# Minibinder variants against an Enterococcus antiterminator

The target is the glycerol uptake operon antiterminator regulatory protein from Enterococcus.

Target sequence: MINTHELYEKLELSPVVAAVKNEEELREALTTDVEVVFVLQSHLMQLQDLAEKIKASGKVAILHVDLVKGLSSDESAIDYIKQCTSFDGIISTKSAIVRYAKRQQLLVIQRFFLLDSSALENVERQLLHTEADLVEVLPNVSPKIIKELVKQSRKPLIVGGLIRDKEDIMGALGAGGLAVSTTKGTVWSV

Starting binder: MSEKLLASKGLRIYFRFEKTGDEEELKEDVRKLLKEIIEDAKKEGKSGKEASKDVLIEAVKKGVKAFGLKIKESFLKKLKEVLKEIE

Co-folded model of the target and the binder:
Amino acid sequence: MINTHELYEKLELSPVVAAVKNEEELREALTTDVEVVFVLQSHLMQLQDLAEKIKASGKVAILHVDLVKGLSSDESAIDYIKQCTSFDGIISTKSAIVRYAKRQQLLVIQRFFLLDSSALENVERQLLHTEADLVEVLPNVSPKIIKELVKQSRKPLIVGGLIRDKEDIMGALGAGGLAVSTTKGTVWSV
Amino acid sequence: MSEKLLASKGLRIYFRFEKTGDEEELKEDVRKLLKEIIEDAKKEGKSGKEASKDVLIEAVKKGVKAFGLKIKESFLKKLKEVLKEIE
């Protein structure tokens, strides 16, 4: 299992994260040079098979624990992921899950949604206190907003959502994002 | 530092300047990366601040090309000016 420093280095080197929603997208991602894979949608019965495939390809496997069908997003889910799967880490929106997973020595990404001005203010406050190793913000809002969030964050920032082409990647990284995450397979090969 | 990582760091400098046009940010970014290159060269028993500046320029070019873009000549000119100012 890799540590936080190794994750940062992999993202610095290869800043496009493949975010996959099914096995077809996973197979495509595994043919590319991406270093990190986010499993965004899954079923409890698939978890170790998905993790094994990603790890066998030499990549970092991160599970969105809040979106596993058949598994509640709670401390027991984290224990199961840690003990019974080869996932390196998890994504969650829930601060309690982030804190618990971090104590279990998993890599942890906290996901935040920028739905409106109220959500933005709330995220700005949470960036000061998150216990995650990295943060992910969605969607790919203007580079000006991303730059401000990067300045406020104590943790490296991943920009997700609406990353559709190289220009979107350039904008997010130029604003100071460490990496981008995208379900758009056409940009996984950059 | 590997060539791939160096190219990625160079690419990020290009992206930042193309987004903002902020010459002070460019100077600081270049200063930081040049320091890393010089330190890396010292570990290999190499010397030469001017050689390290050339390594930085090539890293940016390689990173931008690997990303599938053609680096702007105006940026290359500005980069060389900034490097000339760094002692």

All structures and binding outcomes here are computational predictions, and none has been measured.

## Step 1: F67L

Problem: In the binder's third helix, F67 rests against target K166, I169 and V190, and its backbone hydrogen-bonds to K166. What does leucine do here?

Solution: F67L is predicted to be strongly deleterious, leaving no reliable binding pose. Leucine is also hydrophobic, so the ring's size or flat shape probably matters. The starting design remains the current lead.

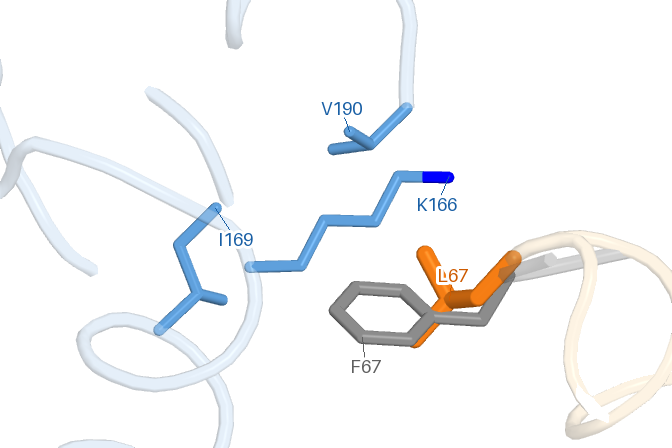
F67L overlaid on the starting pose near target K166, I169 and V190, with the old side chain gray, the new one orange and target residues blue. Only one of the repeated predictions is pictured each time, with dashes for its possible hydrogen bonds; the description keeps to bonds found in a majority of the models.

## Step 2: K19L

Problem: K19, in the binder's first helix, touches target G171. How does leucine compare?

Solution: The variant is predicted to bind better and becomes the current lead. L19 settles against target P143, G174 and A175, a largely nonpolar patch that likely suits a hydrocarbon side chain better than a charged one.

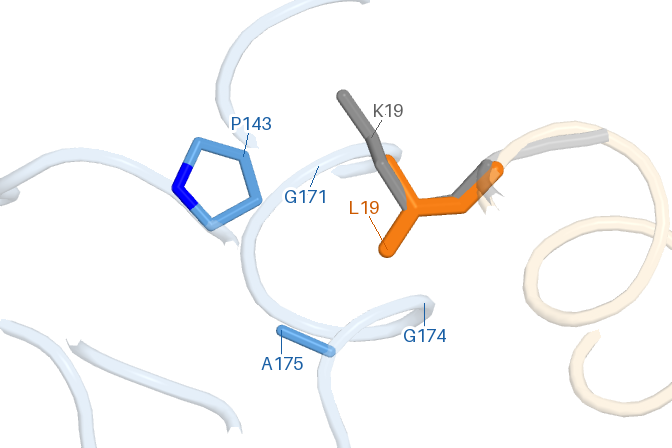
K19L beside target P143, G171, G174 and A175.

## Step 3: K9Y/R12Y

Problem: On the first helix, binder K9 forms a salt bridge with target E12, while binder R12 hydrogen-bonds to the target backbone at L11, E12, G177 and L178. What if both become tyrosine?

Solution: Predicted binding is far worse, and the binder cannot be placed with confidence. Tyrosine lacks both the positive charge and arginine's spread of hydrogen-bond donors, so either mutation could be responsible.

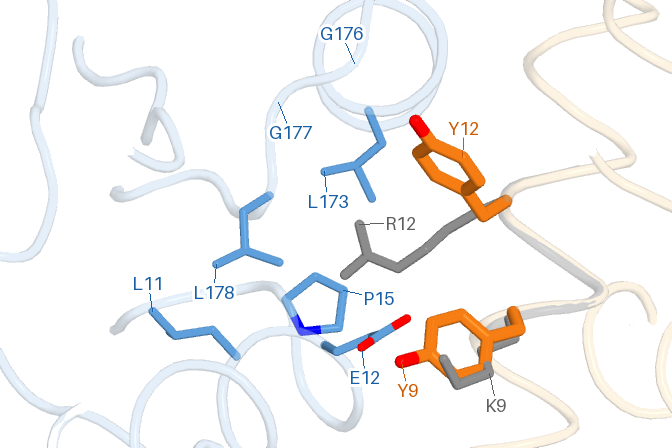
K9Y/R12Y overlaid on the lead's pose near target L11, E12, G177 and L178.

## Step 4: L5R/L19A

Problem: Early in the first helix, binder L5 lies against target E12 and L13, while binder L19 covers the P143 patch. How do arginine and alanine fare in their places?

Solution: The pair is predicted to be deleterious. R5 retains only target L13, and A19 only G174. Binder K4 loses target L13, and the E12 salt bridge passes from binder K9 to R12. Reduced nonpolar packing at either site may explain the decline.

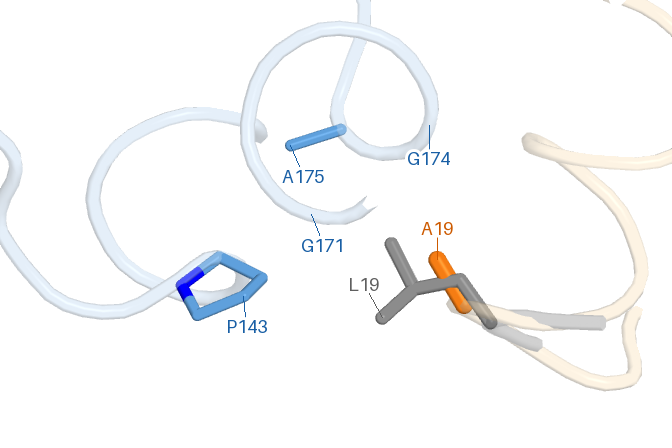
L19A with target P143, G174 and A175.

## Step 5: K9I/L69Y

Problem: Binder K9 pairs with target E12, and binder loop residue L69 only grazes target M170. What follows from isoleucine at 9 and tyrosine at 69?

Solution: This variant is predicted to bind worse. Y69 now leans on M170, but I9 hardly reaches E12, which pairs with binder R12 instead. Losing the lysine may outweigh the added packing, though the effects are not separated.

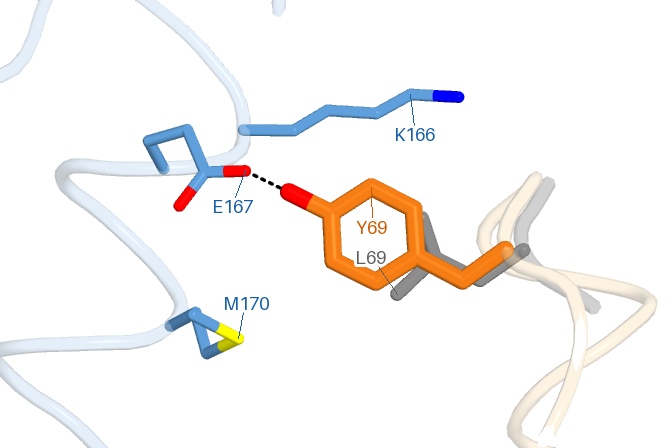
L69Y near target K166, E167 and M170.

## Step 6: F15I/F67Y

Problem: F15, on the binder's first helix, contacts target M170 and L173, and binder F67 meets target K166, I169 and V190. What happens with isoleucine and tyrosine, respectively?

Solution: The combination is predicted to be strongly deleterious, with no dependable pose. Isoleucine branches close to the backbone and may fit poorly, or tyrosine's hydroxyl may intrude; this step alone cannot say.

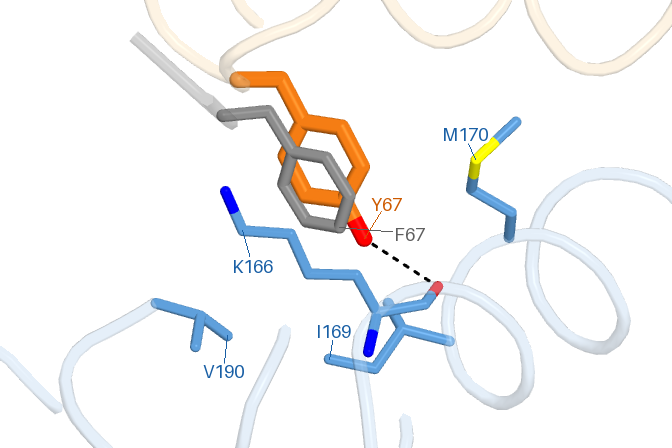
F67Y with target K166, I169, M170 and V190.

## Step 7: K4Q/L19G

Problem: In the first helix, binder K4 touches target L13, and binder L19 sits on target P143, G174 and A175. How does glutamine at 4 with glycine at 19 compare?

Solution: Predicted binding falls sharply. Q4 only brushes L13, and G19 makes no lasting contact. Binder R12 takes over the E12 salt bridge from K9 and adds packing against target L178. Glycine offers no side chain and tends to loosen helices, a plausible cause, although K4Q may contribute.

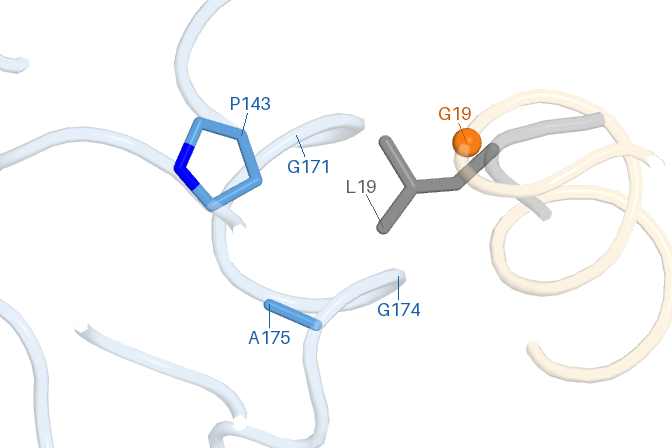
L19G facing target P143, G174 and A175.

## Step 8: R16L

Problem: R16, on the binder's first helix, makes only glancing contact with target G174. What does leucine change?

Solution: R16L is predicted to bind far worse, and no convincing pose emerges. So slight a contact does not explain the loss. Arginine might contribute through its charge or by supporting the binder's own fold.

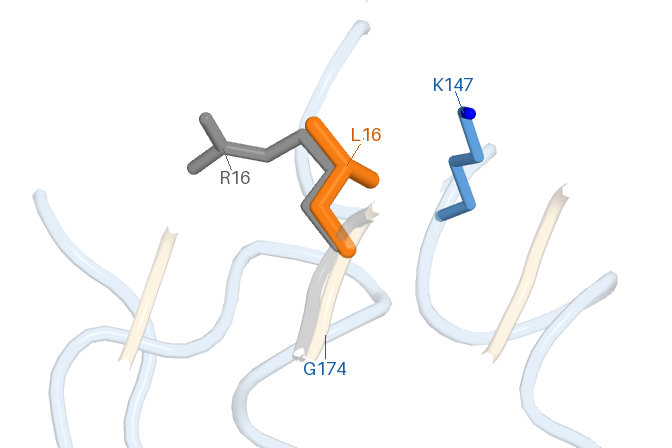
R16L near target K147 and G174.

## Step 9: L19P

Problem: Binder L19 still covers target P143, G174 and A175. How does proline behave there?

Solution: The mutation is predicted to be deleterious. P19 holds no consistent contact with the target. Proline lacks the backbone hydrogen that helices use for bonding, so it may distort this stretch.

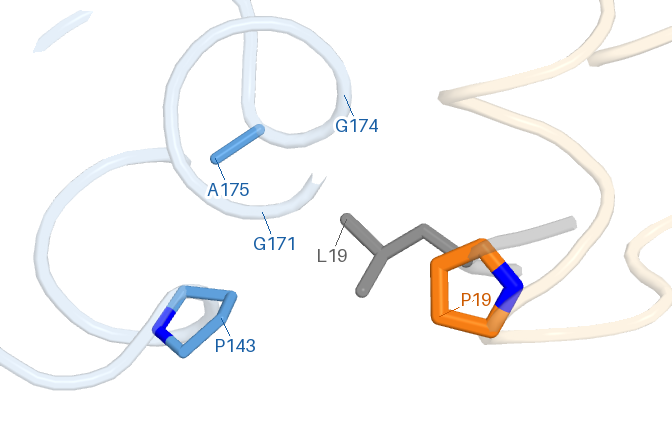
L19P opposite target P143, G174 and A175.

## Step 10: L5I/S8N

Problem: Binder L5 touches target E12 and L13, and binder S8, a turn along the helix, hydrogen-bonds to the E12 backbone. What do isoleucine and asparagine bring?

Solution: Together they are predicted to weaken binding. I5 keeps only L13, while N8 lies against L13 and bonds to its backbone. Binder K9 also loses its salt bridge, so a looser hold on E12 is a likely reason.

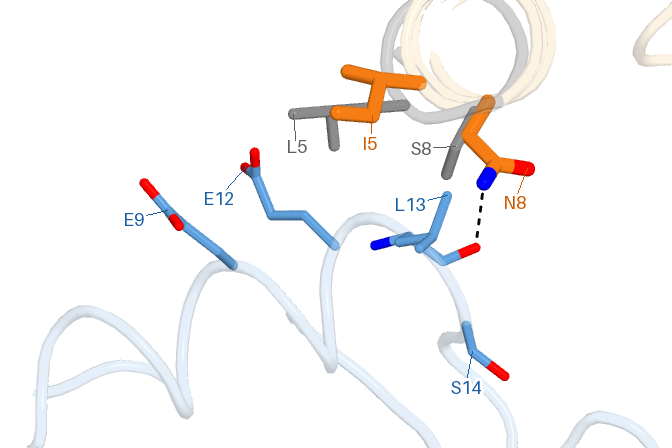
L5I/S8N alongside target E9, E12, L13 and S14.

## Step 11: L19V/F67Y

Problem: The current lead still carries only K19L. Its L19 meets target P143, G174 and A175, and its F67 meets target K166, I169 and V190. What about valine at 19 with tyrosine at 67?

Solution: The pair is predicted to be beneficial, and both mutations enter the current lead. V19 keeps P143 and G174, and neighboring binder T20 now reaches target K147. Y67 gives up I169 and V190 but keeps its K166 contacts and adds a hydrogen bond to that residue's backbone. Either mutation might help, and tyrosine's acceptance here casts suspicion on F15I in step 6.

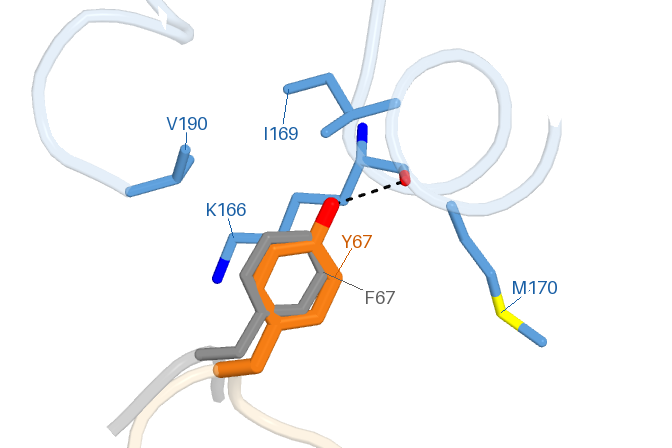
F67Y beside target K166, I169, M170 and V190.

## Step 12: T20Y/G68F

Problem: Binder T20 rests on target K147, and binder G68, in the loop after the third helix, skims target K166. What if both become aromatic?

Solution: The variant is predicted to bind far worse, and its placement is uncertain. The rings may crowd the interface, or the loop may need glycine's flexibility.

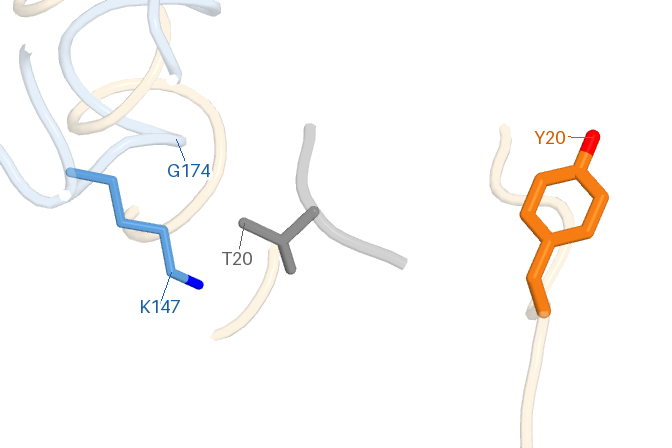
T20Y overlaid on the lead's pose near target K147 and G174.

## Step 13: V19L

Problem: Binder V19 contacts target P143 and G174. How does leucine compare now that the binder carries Y67?

Solution: V19L is predicted to be deleterious, so valine stays. L19 keeps those contacts and regains target A175, so lost contact does not explain the result. This single mutation shows a predicted preference for valine in this background, perhaps because its shorter side chain lets the helix sit closer.

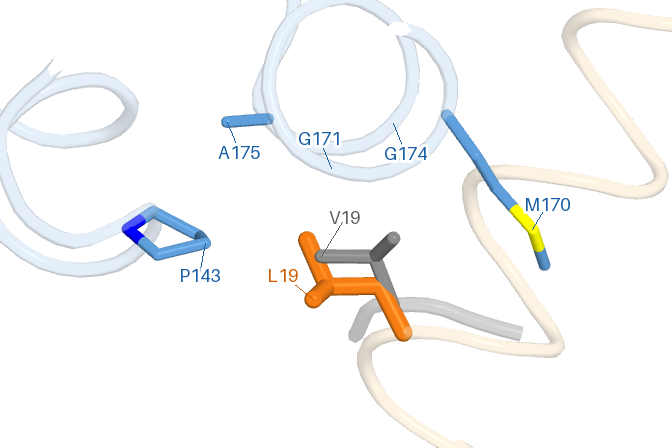
V19L with target P143, G174 and A175.

## Step 14: S8A/F15L

Problem: Binder S8 hydrogen-bonds to the backbone of target E12, and binder F15 lies on target M170 and L173. How do alanine and leucine fare?

Solution: This variant is predicted to bind better and becomes the current lead. A8 trades the hydrogen bond for packing against target L13, and L15 keeps M170 and L173. Binder Y67 and L69 both settle onto M170, although binder K4 loses L13 and Y67 loses its added bond to the K166 backbone. Alanine may steady the helix, or leucine may make room around M170; neither can take sole credit.

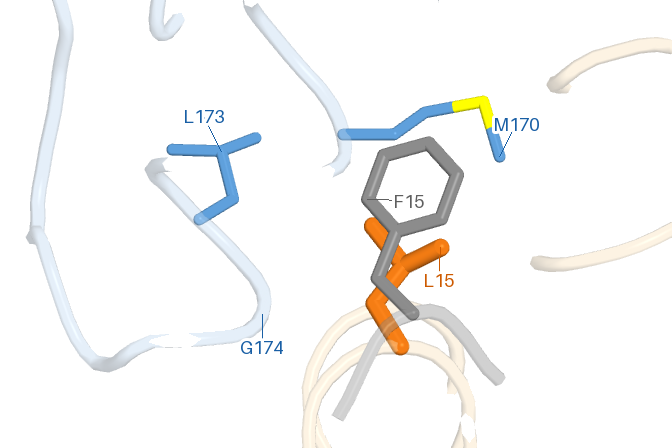
F15L against target M170, L173 and G174.

## Step 15: K9N/R16Y

Problem: Binder K9 forms its salt bridge with target E12, and binder R16 now rests on target G174. What results from asparagine at 9 and tyrosine at 16?

Solution: The pair is predicted to be strongly deleterious, without a trustworthy pose. Both mutations remove a positive charge, as did the earlier changes at these positions, which suggests that one or both charges matter.

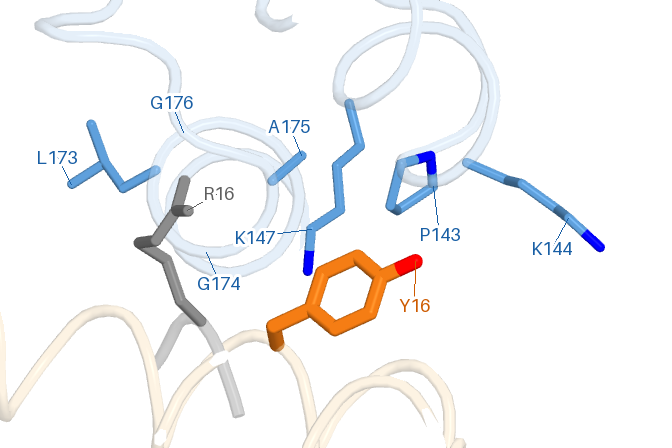
R16Y near target P143, K147, L173 and G174.

## What this target wants from a binder

The best design comes from step 14 and carries S8A/F15L/K19V/F67Y. It is predicted to bind far better than the start, with a confidently modelled interface.

Final binder: MSEKLLAAKGLRIYLRFEVTGDEEELKEDVRKLLKEIIEDAKKEGKSGKEASKDVLIEAVKKGVKAYGLKIKESFLKKLKEVLKEIE

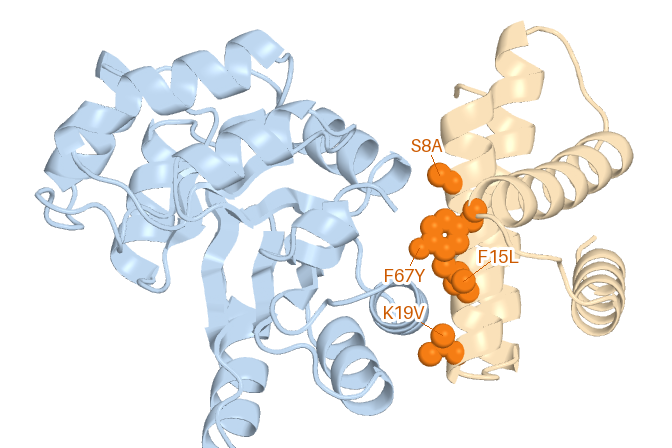
The final complex, with the target pale blue, the binder pale orange and side chains that differ from the start as orange spheres.

The predictions favor a first helix that combines charged anchors with compact nonpolar side chains. Binder R12 bonds to the target backbone, K9 pairs with target E12, and R16 lies over target G174. Every variant replacing any of these fares worse, though only R16 is changed alone. Just past the helix, binder D22 pairs with target K147, which T20 also touches.

For packing, the predictions favor binder L5 and A8 against target L13, binder L15 against M170 and L173, and binder V19 against P143 and G174. They also favor an aromatic ring at binder position 67 beside target K166, with binder L69 nearby on M170.

They disfavor lysine or proline at binder position 19, probably also alanine or glycine there, and leucine at 67. Adding rings at 20 and 68 together also looks costly. Fit appears to matter more than bulk, since an added contact does not always improve predicted binding.